# Side-chain swaps in a minibinder against intraflagellar transport protein 122 homolog

Target, intraflagellar transport protein 122 homolog: MSSVEVPQSAPMYQYLEKKLFKQAYDVACLGVTDQDWAALAHEAMEGLDFDTAKKAFIRVRELRYLELLHSIEERRRRGETDNHLFLADFYAYQGKFGEAAKLYKRAGQEGKAMNMYTDLRMFEYAKVII

Starting binder: SPLSPAERRRLRREERRLFRQYQPLSRRLRRLERELARDPGSPRTRAQIRRTEAEMRRVDAQFFAVVDILEASQ

Backbone model:
Amino acid sequence: MSSVEVPQSAPMYQYLEKKLFKQAYDVACLGVTDQDWAALAHEAMEGLDFDTAKKAFIRVRELRYLELLHSIEERRRRGETDNHLFLADFYAYQGKFGEAAKLYKRAGQEGKAMNMYTDLRMFEYAKVII
Amino acid sequence: SPLSPAERRRLRREERRLFRQYQPLSRRLRRLERELARDPGSPRTRAQIRRTEAEMRRVDAQFFAVVDILEASQ
Repeated sequence: MSSVEVPQSAPMYQYLEKKLFKQAYDVACLGVTDQDWAALAHEAMEGLDFDTAKKAFIRVRELRYLELLHSIEERRRRGETDNHLFLADFYAYQGKFGEAAKLYKRAGQEGKAMNMYTDLRMFEYAKVII
Repeated sequence: SPLSPAERRRLRREERRLFRQYQPLSRRLRRLERELARDPGSPRTRAQIRRTEAEMRRVDAQFFAVVDILEASQ
């Protein structure tokens, strides 16, 4: 048996459905599974609640996403405001280059979109020989 | 039990140091993965990736050990 359902998981997901990320986090702190923490972290990122996402990624122990969040914080401090670019970076960190490229293109960053398509081809090539 | 202010400051500095140590490793891994895609049979590049990943795992574990202490003392 690889996982166990706990009582706090259902309330956490109910809060996530309503985009109430801080409340979902408070419930998660009472005790949820590692998979529940990962879901909370990803949902908070996609909902652009970067503070809640940071706290959740600490529990997931994903230093690479904390690195990303640090970069997003620095860019926002410098005046960048386009959330599509931040979310595109999140998808790129996951290796979801197609999704990232769509968001870069939507944000008018066609050079970055082209680079992501190039990276997608290189990434898929490397996977074939492994 | 709570940490002294000096102990907490020391741990926060260590947390920042470990994060700064992780950043260049992450960049190196991404570069090596692109290099591997250009030369997939390279045992040298595969070995470099494995060493970099091992170093990243060590830094990751140290970082979260510090975070655990800081959070447990709140």

All structures and outcomes here are computed predictions, plausible but untested by experiment.

## Round 1: A37->Y/D60->Q

Binder A37 rests against target M122, and binder D60 against target L63. The variant is predicted to bind better and becomes the best design so far. Y37 makes no lasting contact, while Q60 keeps the packing and hydrogen-bonds to the backbone of target R61 and L63. An amide can donate hydrogen bonds as well as accept them, which may help, although neither swap is tested alone.

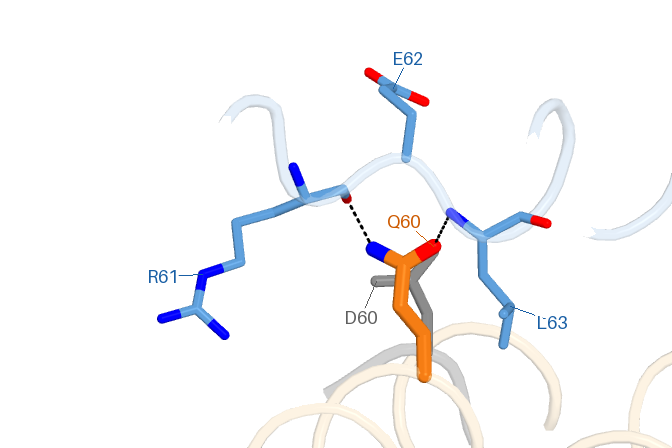
D60->Q beside target R61, E62 and L63, with the old side chain gray, the new one orange and target residues blue. Throughout, dashed lines are the polar contacts of just the one model drawn; only those that persist from model to model count as bonds in the text.

## Round 2: R30->M/Y37->Q/R38->E

Binder R30 grazes target E67 and Y93; binder Y37 and R38 have no stable partners. Predicted binding is worse, and the swaps are dropped. The binder shifts, with M30 brushing target D119 and Q37 brushing target R121. Losing positive charge near acidic target residues may contribute.

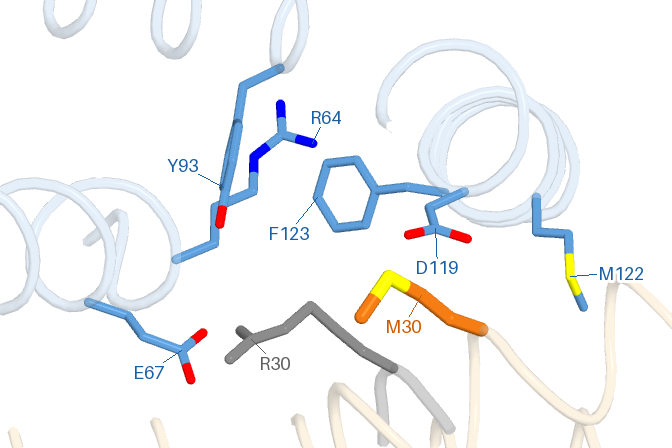
R30->M with target E67, Y93 and D119.

## Round 3: Y37->F/R38->A/T45->V

None of these binder residues touches the target consistently. The variant is predicted to bind about as well and is not kept. The replacements also find no steady partners, which probably explains the tolerance.

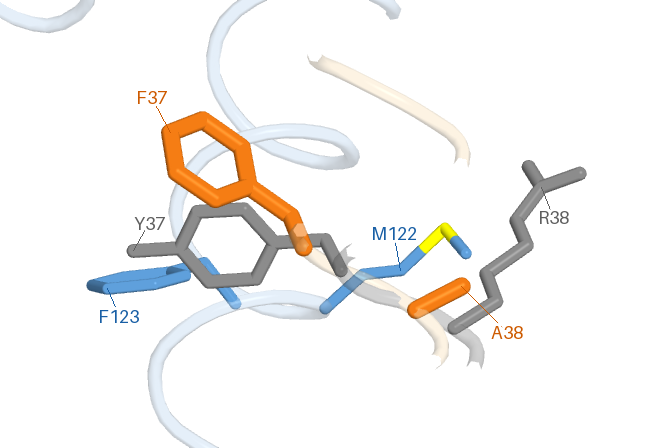
Y37->F/R38->A with target M122 and F123.

## Round 4: Q60->M/F63->V/F64->D

Binder Q60 bonds to the target backbone, F63 contacts target L63 and L66, and F64 lies against target I58, R61, E62, L63 and L66. This design is predicted to bind far worse and is discarded. It cannot be placed reliably, plausibly because it loses the amide and puts a charge against nonpolar side chains.

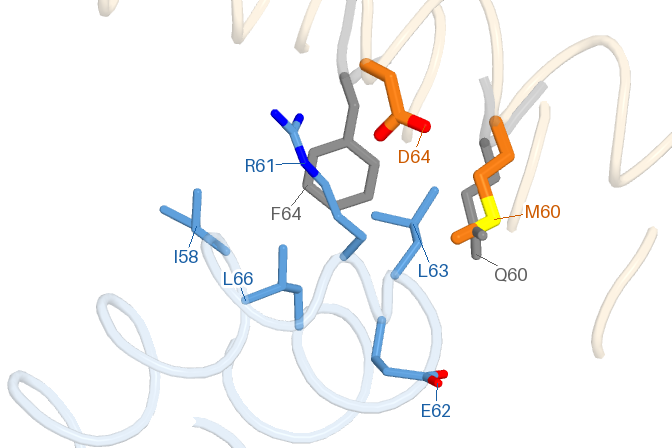
Q60->M/F64->D overlaid on the earlier pose, with target I58, R61, L63 and L66.

## Round 5: F63->L/F64->N

These binder phenylalanines cover the patch around target L63 and L66. Without them, modelled binding is far worse, so both stay. No dependable pose emerges. The smaller replacements probably cover the patch poorly, even though neither is charged.

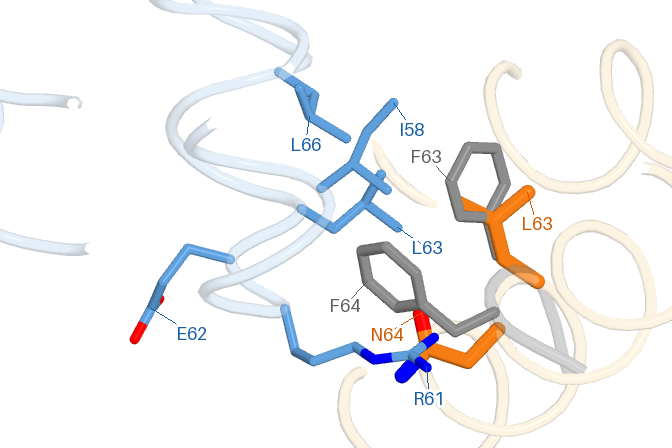
F63->L/F64->N overlaid on the earlier pose, with target I58, L63 and L66.

## Round 6: Y37->Q/F64->M/D68->R

Binder Y37 has no steady partner, F64 covers the nonpolar patch, and D68 forms a salt bridge with target R61. The combination is predicted to bind far worse and is set aside. Its placement is uncertain. Methionine may substitute poorly for a flat ring, and arginine could repel target R61.

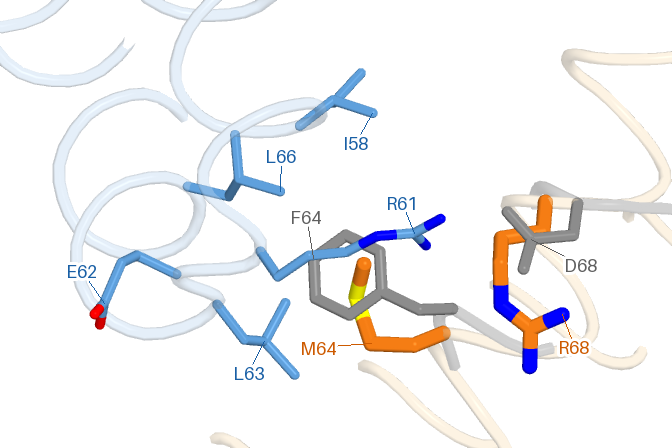
F64->M/D68->R overlaid on the earlier pose, with target R61, L63 and L66.

## Round 7: Y22->H/S26->Y/Q60->I

Binder Y22 contacts target L63 and R64, S26 hydrogen-bonds to target E67, and Q60 bonds to the target backbone. Far worse binding is predicted, and nothing carries forward. The new contacts are unresolved, but isoleucine cannot reproduce the amide's bonds, and tyrosine may crowd the serine's site.

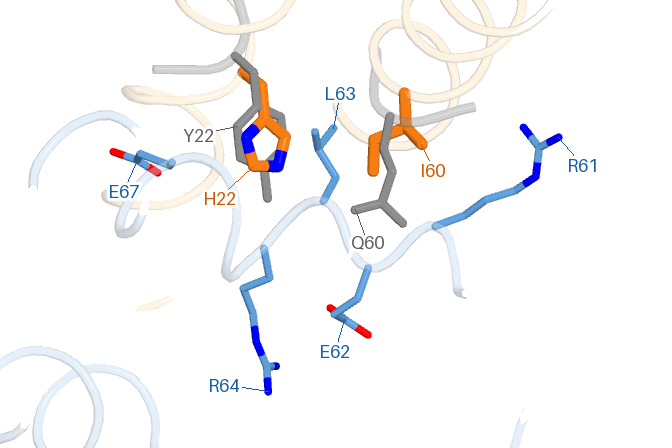
Y22->H/Q60->I with target R61, L63, R64 and E67.

## Round 8: Y37->Q/F63->A/F64->Q

Binder Y37 lacks a lasting contact, whereas both rings meet target L63 and L66. The variant is dropped, as it is predicted to bind far worse. There is no reliable pose; lost aromatic packing is again a likely cause.

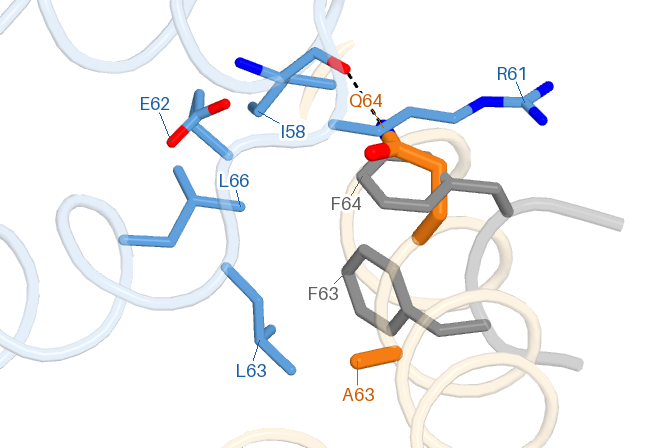
F63->A/F64->Q with target I58, L63 and L66.

## Round 9: F19->N/Q60->F

Binder F19 lies across target L63, L66, E67 and H70, while binder Q60 holds the nearby target backbone. Predicted binding is far worse, and the pair is rejected. The binder adopts another pose, with N19 hydrogen-bonding to target N115 and T118, and F60 against target E110, G111 and M114. The swaps may remove too much support for the original arrangement.

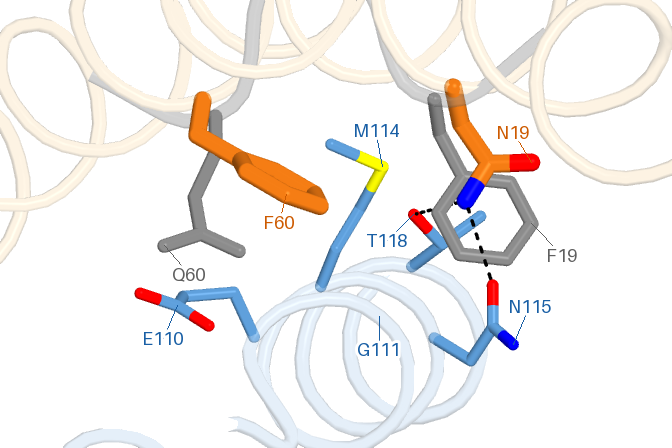
F19->N/Q60->F with target E110, M114, N115 and T118, the old binder overlaid on the variant's pose.

## Round 10: P24->T/R27->K/E33->G

These residues of the binder's first helix have no stable target contacts. The variant is predicted to bind better and becomes the best design so far. T24 and K27 remain unengaged, and G33 only grazes target F123. Elsewhere, binder L29, R34 and L36 gain packing against target F123, D119 and A126, respectively, while binder F63 loses target L66. Removing the glutamate may let the helix settle closer, though that swap is not isolated.

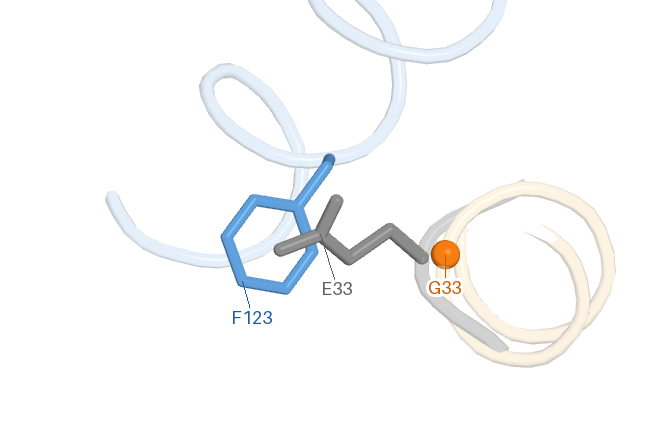
E33->G with target F123, the old binder overlaid on the variant's pose.

## Round 11: L36->Y/F64->Y

Binder L36 touches target A126, and binder F64 occupies the nonpolar patch. The tyrosines are predicted to make binding worse and are not retained. Y36 skims target Y125, and Y64 keeps only target R61. Binder R30 gains a salt bridge to target E67, but binder E53 loses its bridge to target K127. The hydroxyl at position 64 may suit the patch poorly.

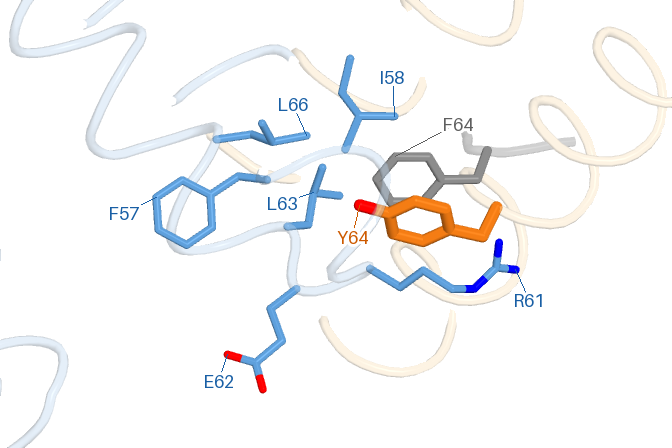
F64->Y with target I58, R61, L63 and L66.

## Round 12: Q23->F/P40->L/Q60->W

Binder Q23 contacts target E67, P40 in the binder's loop meets target I130, and Q60 bonds to the target backbone. The design is expected to bind far worse and is discarded. Its pose is unresolved. Tryptophan probably cannot match glutamine's bonding geometry, and losing proline may loosen the loop.

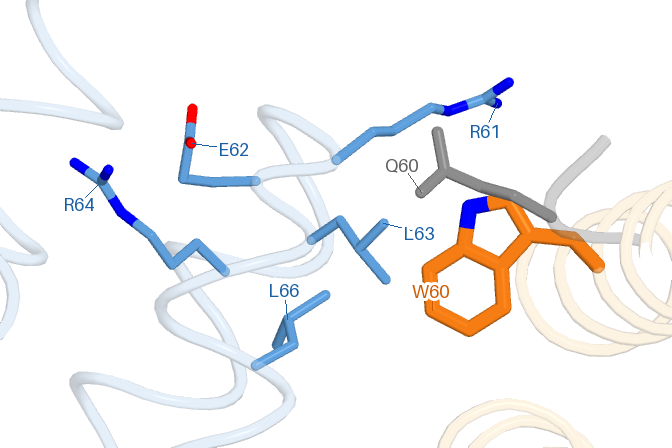
Q60->W with target R61, E62 and L63.

## Round 13: S4->T/A6->G/F19->L

Binder S4 and A6 lack steady contacts; binder F19 spans target L63, L66, E67 and H70. Worse binding is predicted, so the swaps are dropped. L19 misses target L66, although binder F63 regains it, and binder S26 loses its bond to target E67. Leucine may fill the site less fully, and glycine may destabilize the helix.

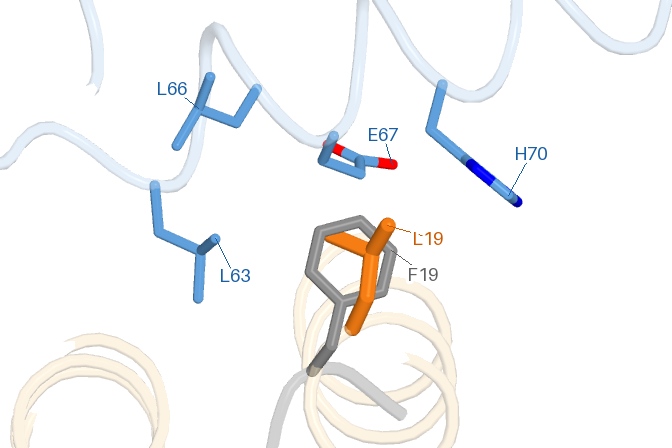
F19->L with target L63, L66, E67 and H70.

## Round 14: F63->I/F64->K

Binder F63 touches target L63, beside F64 on the nonpolar patch. Modelled binding is far worse, leaving the best design so far unchanged. No trustworthy pose results. Lysine would probably be costly to bury, especially next to target R61.

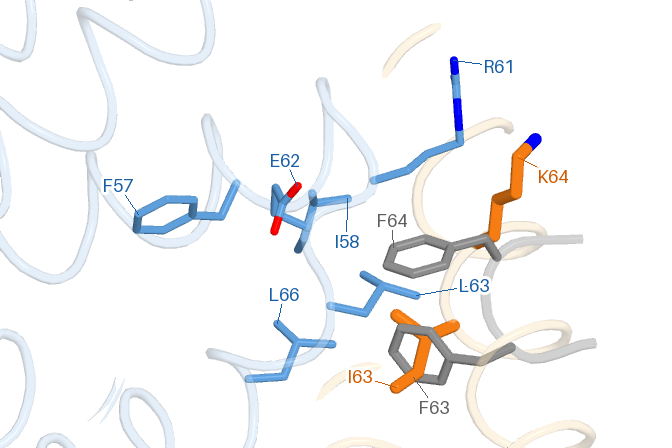
F63->I/F64->K with target I58, R61, L63 and L66.

## Round 15: F19->W/L29->V/F64->Y

Binder F19 and F64 share target L63 and L66, and binder L29 meets target F123. These conservative swaps are predicted to make binding far worse and are rejected. W19 and V29 keep their partners, while Y64 loses target E62 and L66. Salt bridges form to target R59 and E67, and the bridge to target K127 breaks. The contacts do not readily explain so large a drop.

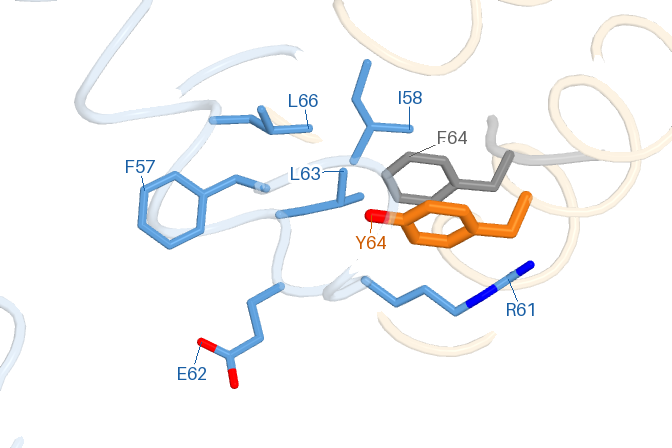
F64->Y with target I58, E62, L63 and L66.

## Round 16: G33->K/Q60->F

Binder G33 brushes target F123, and binder Q60 bonds to the target backbone. The pair is predicted to bind far worse and is not kept. Placement is unreliable, perhaps because phenylalanine forfeits the hydrogen bonds while lysine restores bulk near target F123.

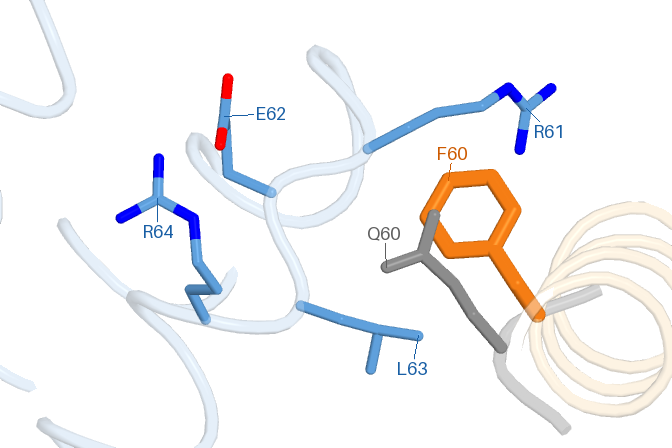
Q60->F with target R61, E62, L63 and R64.

## Round 17: F19->Y/L36->R/F63->L

Binder F19 and F63 both contact target L63, and binder L36 contacts target A126. The prediction is far worse binding, so the swaps are abandoned. The pose moves: Y19 loses target L63, the new leucine keeps it, and R36 meets target I129. Binder S26 and R34 lose their bonds to target E67 and D119, suggesting that the shift misaligns the first helix.

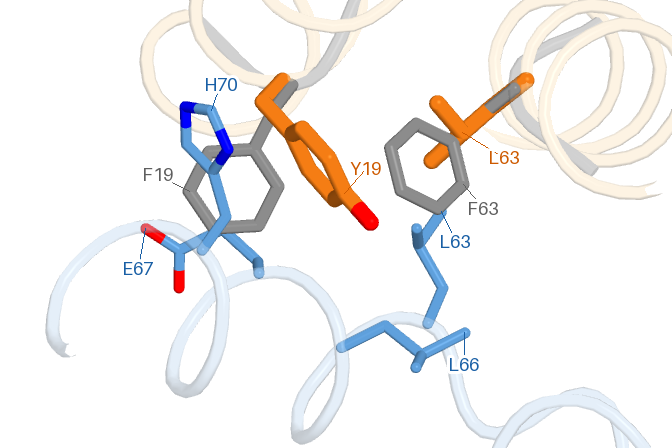
F19->Y/F63->L with target L63, L66, E67 and H70, the old binder overlaid on the variant's pose.

## Round 18: R46->V/E53->Y/Q60->M

Along the binder's second helix, R46 touches target I130, E53 pairs with target K127, and Q60 bonds to the target backbone. The variant is predicted to bind far worse and is dropped. It has no dependable pose, possibly because the salt bridge and the amide disappear together.

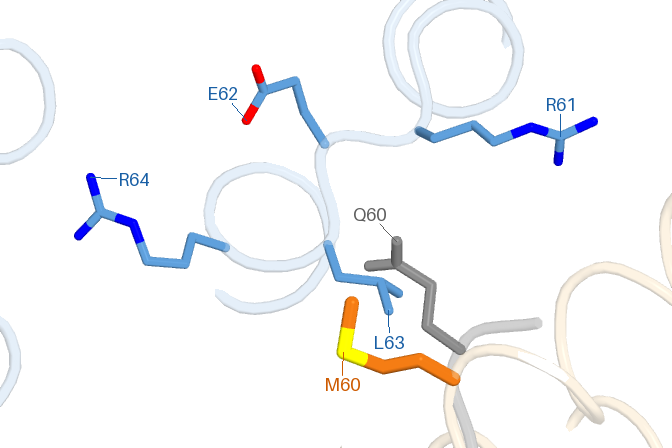
Q60->M with target R61, E62, L63 and R64.

## Round 19: G33->V/R34->N/R46->S

Binder G33 grazes target F123, R34 pairs with target D119, and R46 meets target I130. Computed binding is far worse, and the swaps are not adopted. V33 nestles against target M122, F123 and A126, and N34 touches target M122, but S46 has no steady partner. The loss of salt bridges to target D119 and K127 probably outweighs the added packing.

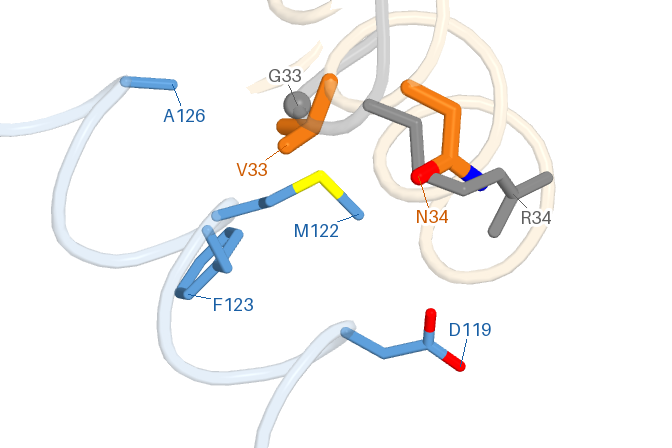
G33->V/R34->N with target D119, M122, F123 and A126.

## P24->T/R27->K/E33->G/A37->Y/D60->Q

The best design overall combines rounds 1 and 10 and is predicted to bind far better than the start. In its confidently modelled interface, binder Y37 now rests on target M122 and Y125.

Final binder: SPLSPAERRRLRREERRLFRQYQTLSKRLRRLGRELYRDPGSPRTRAQIRRTEAEMRRVQAQFFAVVDILEASQ

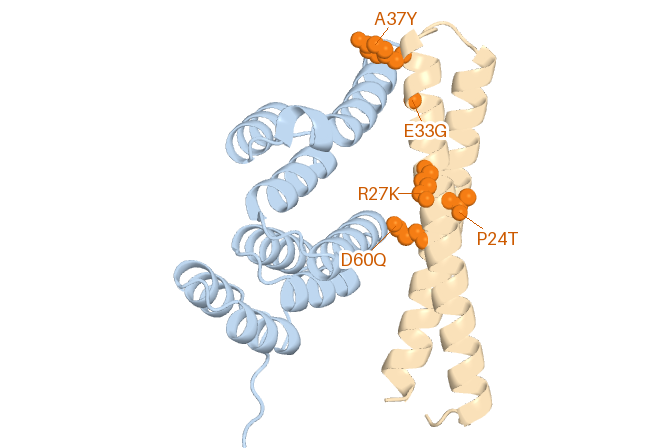
The final complex, with the target pale blue, the binder pale orange and side chains that differ from the start as orange spheres.

Because the swaps all come in groups, preferences at single positions are inferences. The predictions favor phenylalanines at binder positions 19, 63 and 64 around target L63 and L66, and glutamine at 60 to hydrogen-bond with the target backbone. They also favor keeping binder Y22 against target L63 and R64, and the small polar S26 beside target E67. Charged binder residues R34, E53 and D68 complement target D119, K127 and R61. Near target F123 and A126, the favored design has glycine at 33 flanked by leucines at 29 and 36.

The predictions argue against a hydrophobic residue at binder position 60, against replacing the phenylalanines even with close relatives, and against trading salt bridges for extra packing.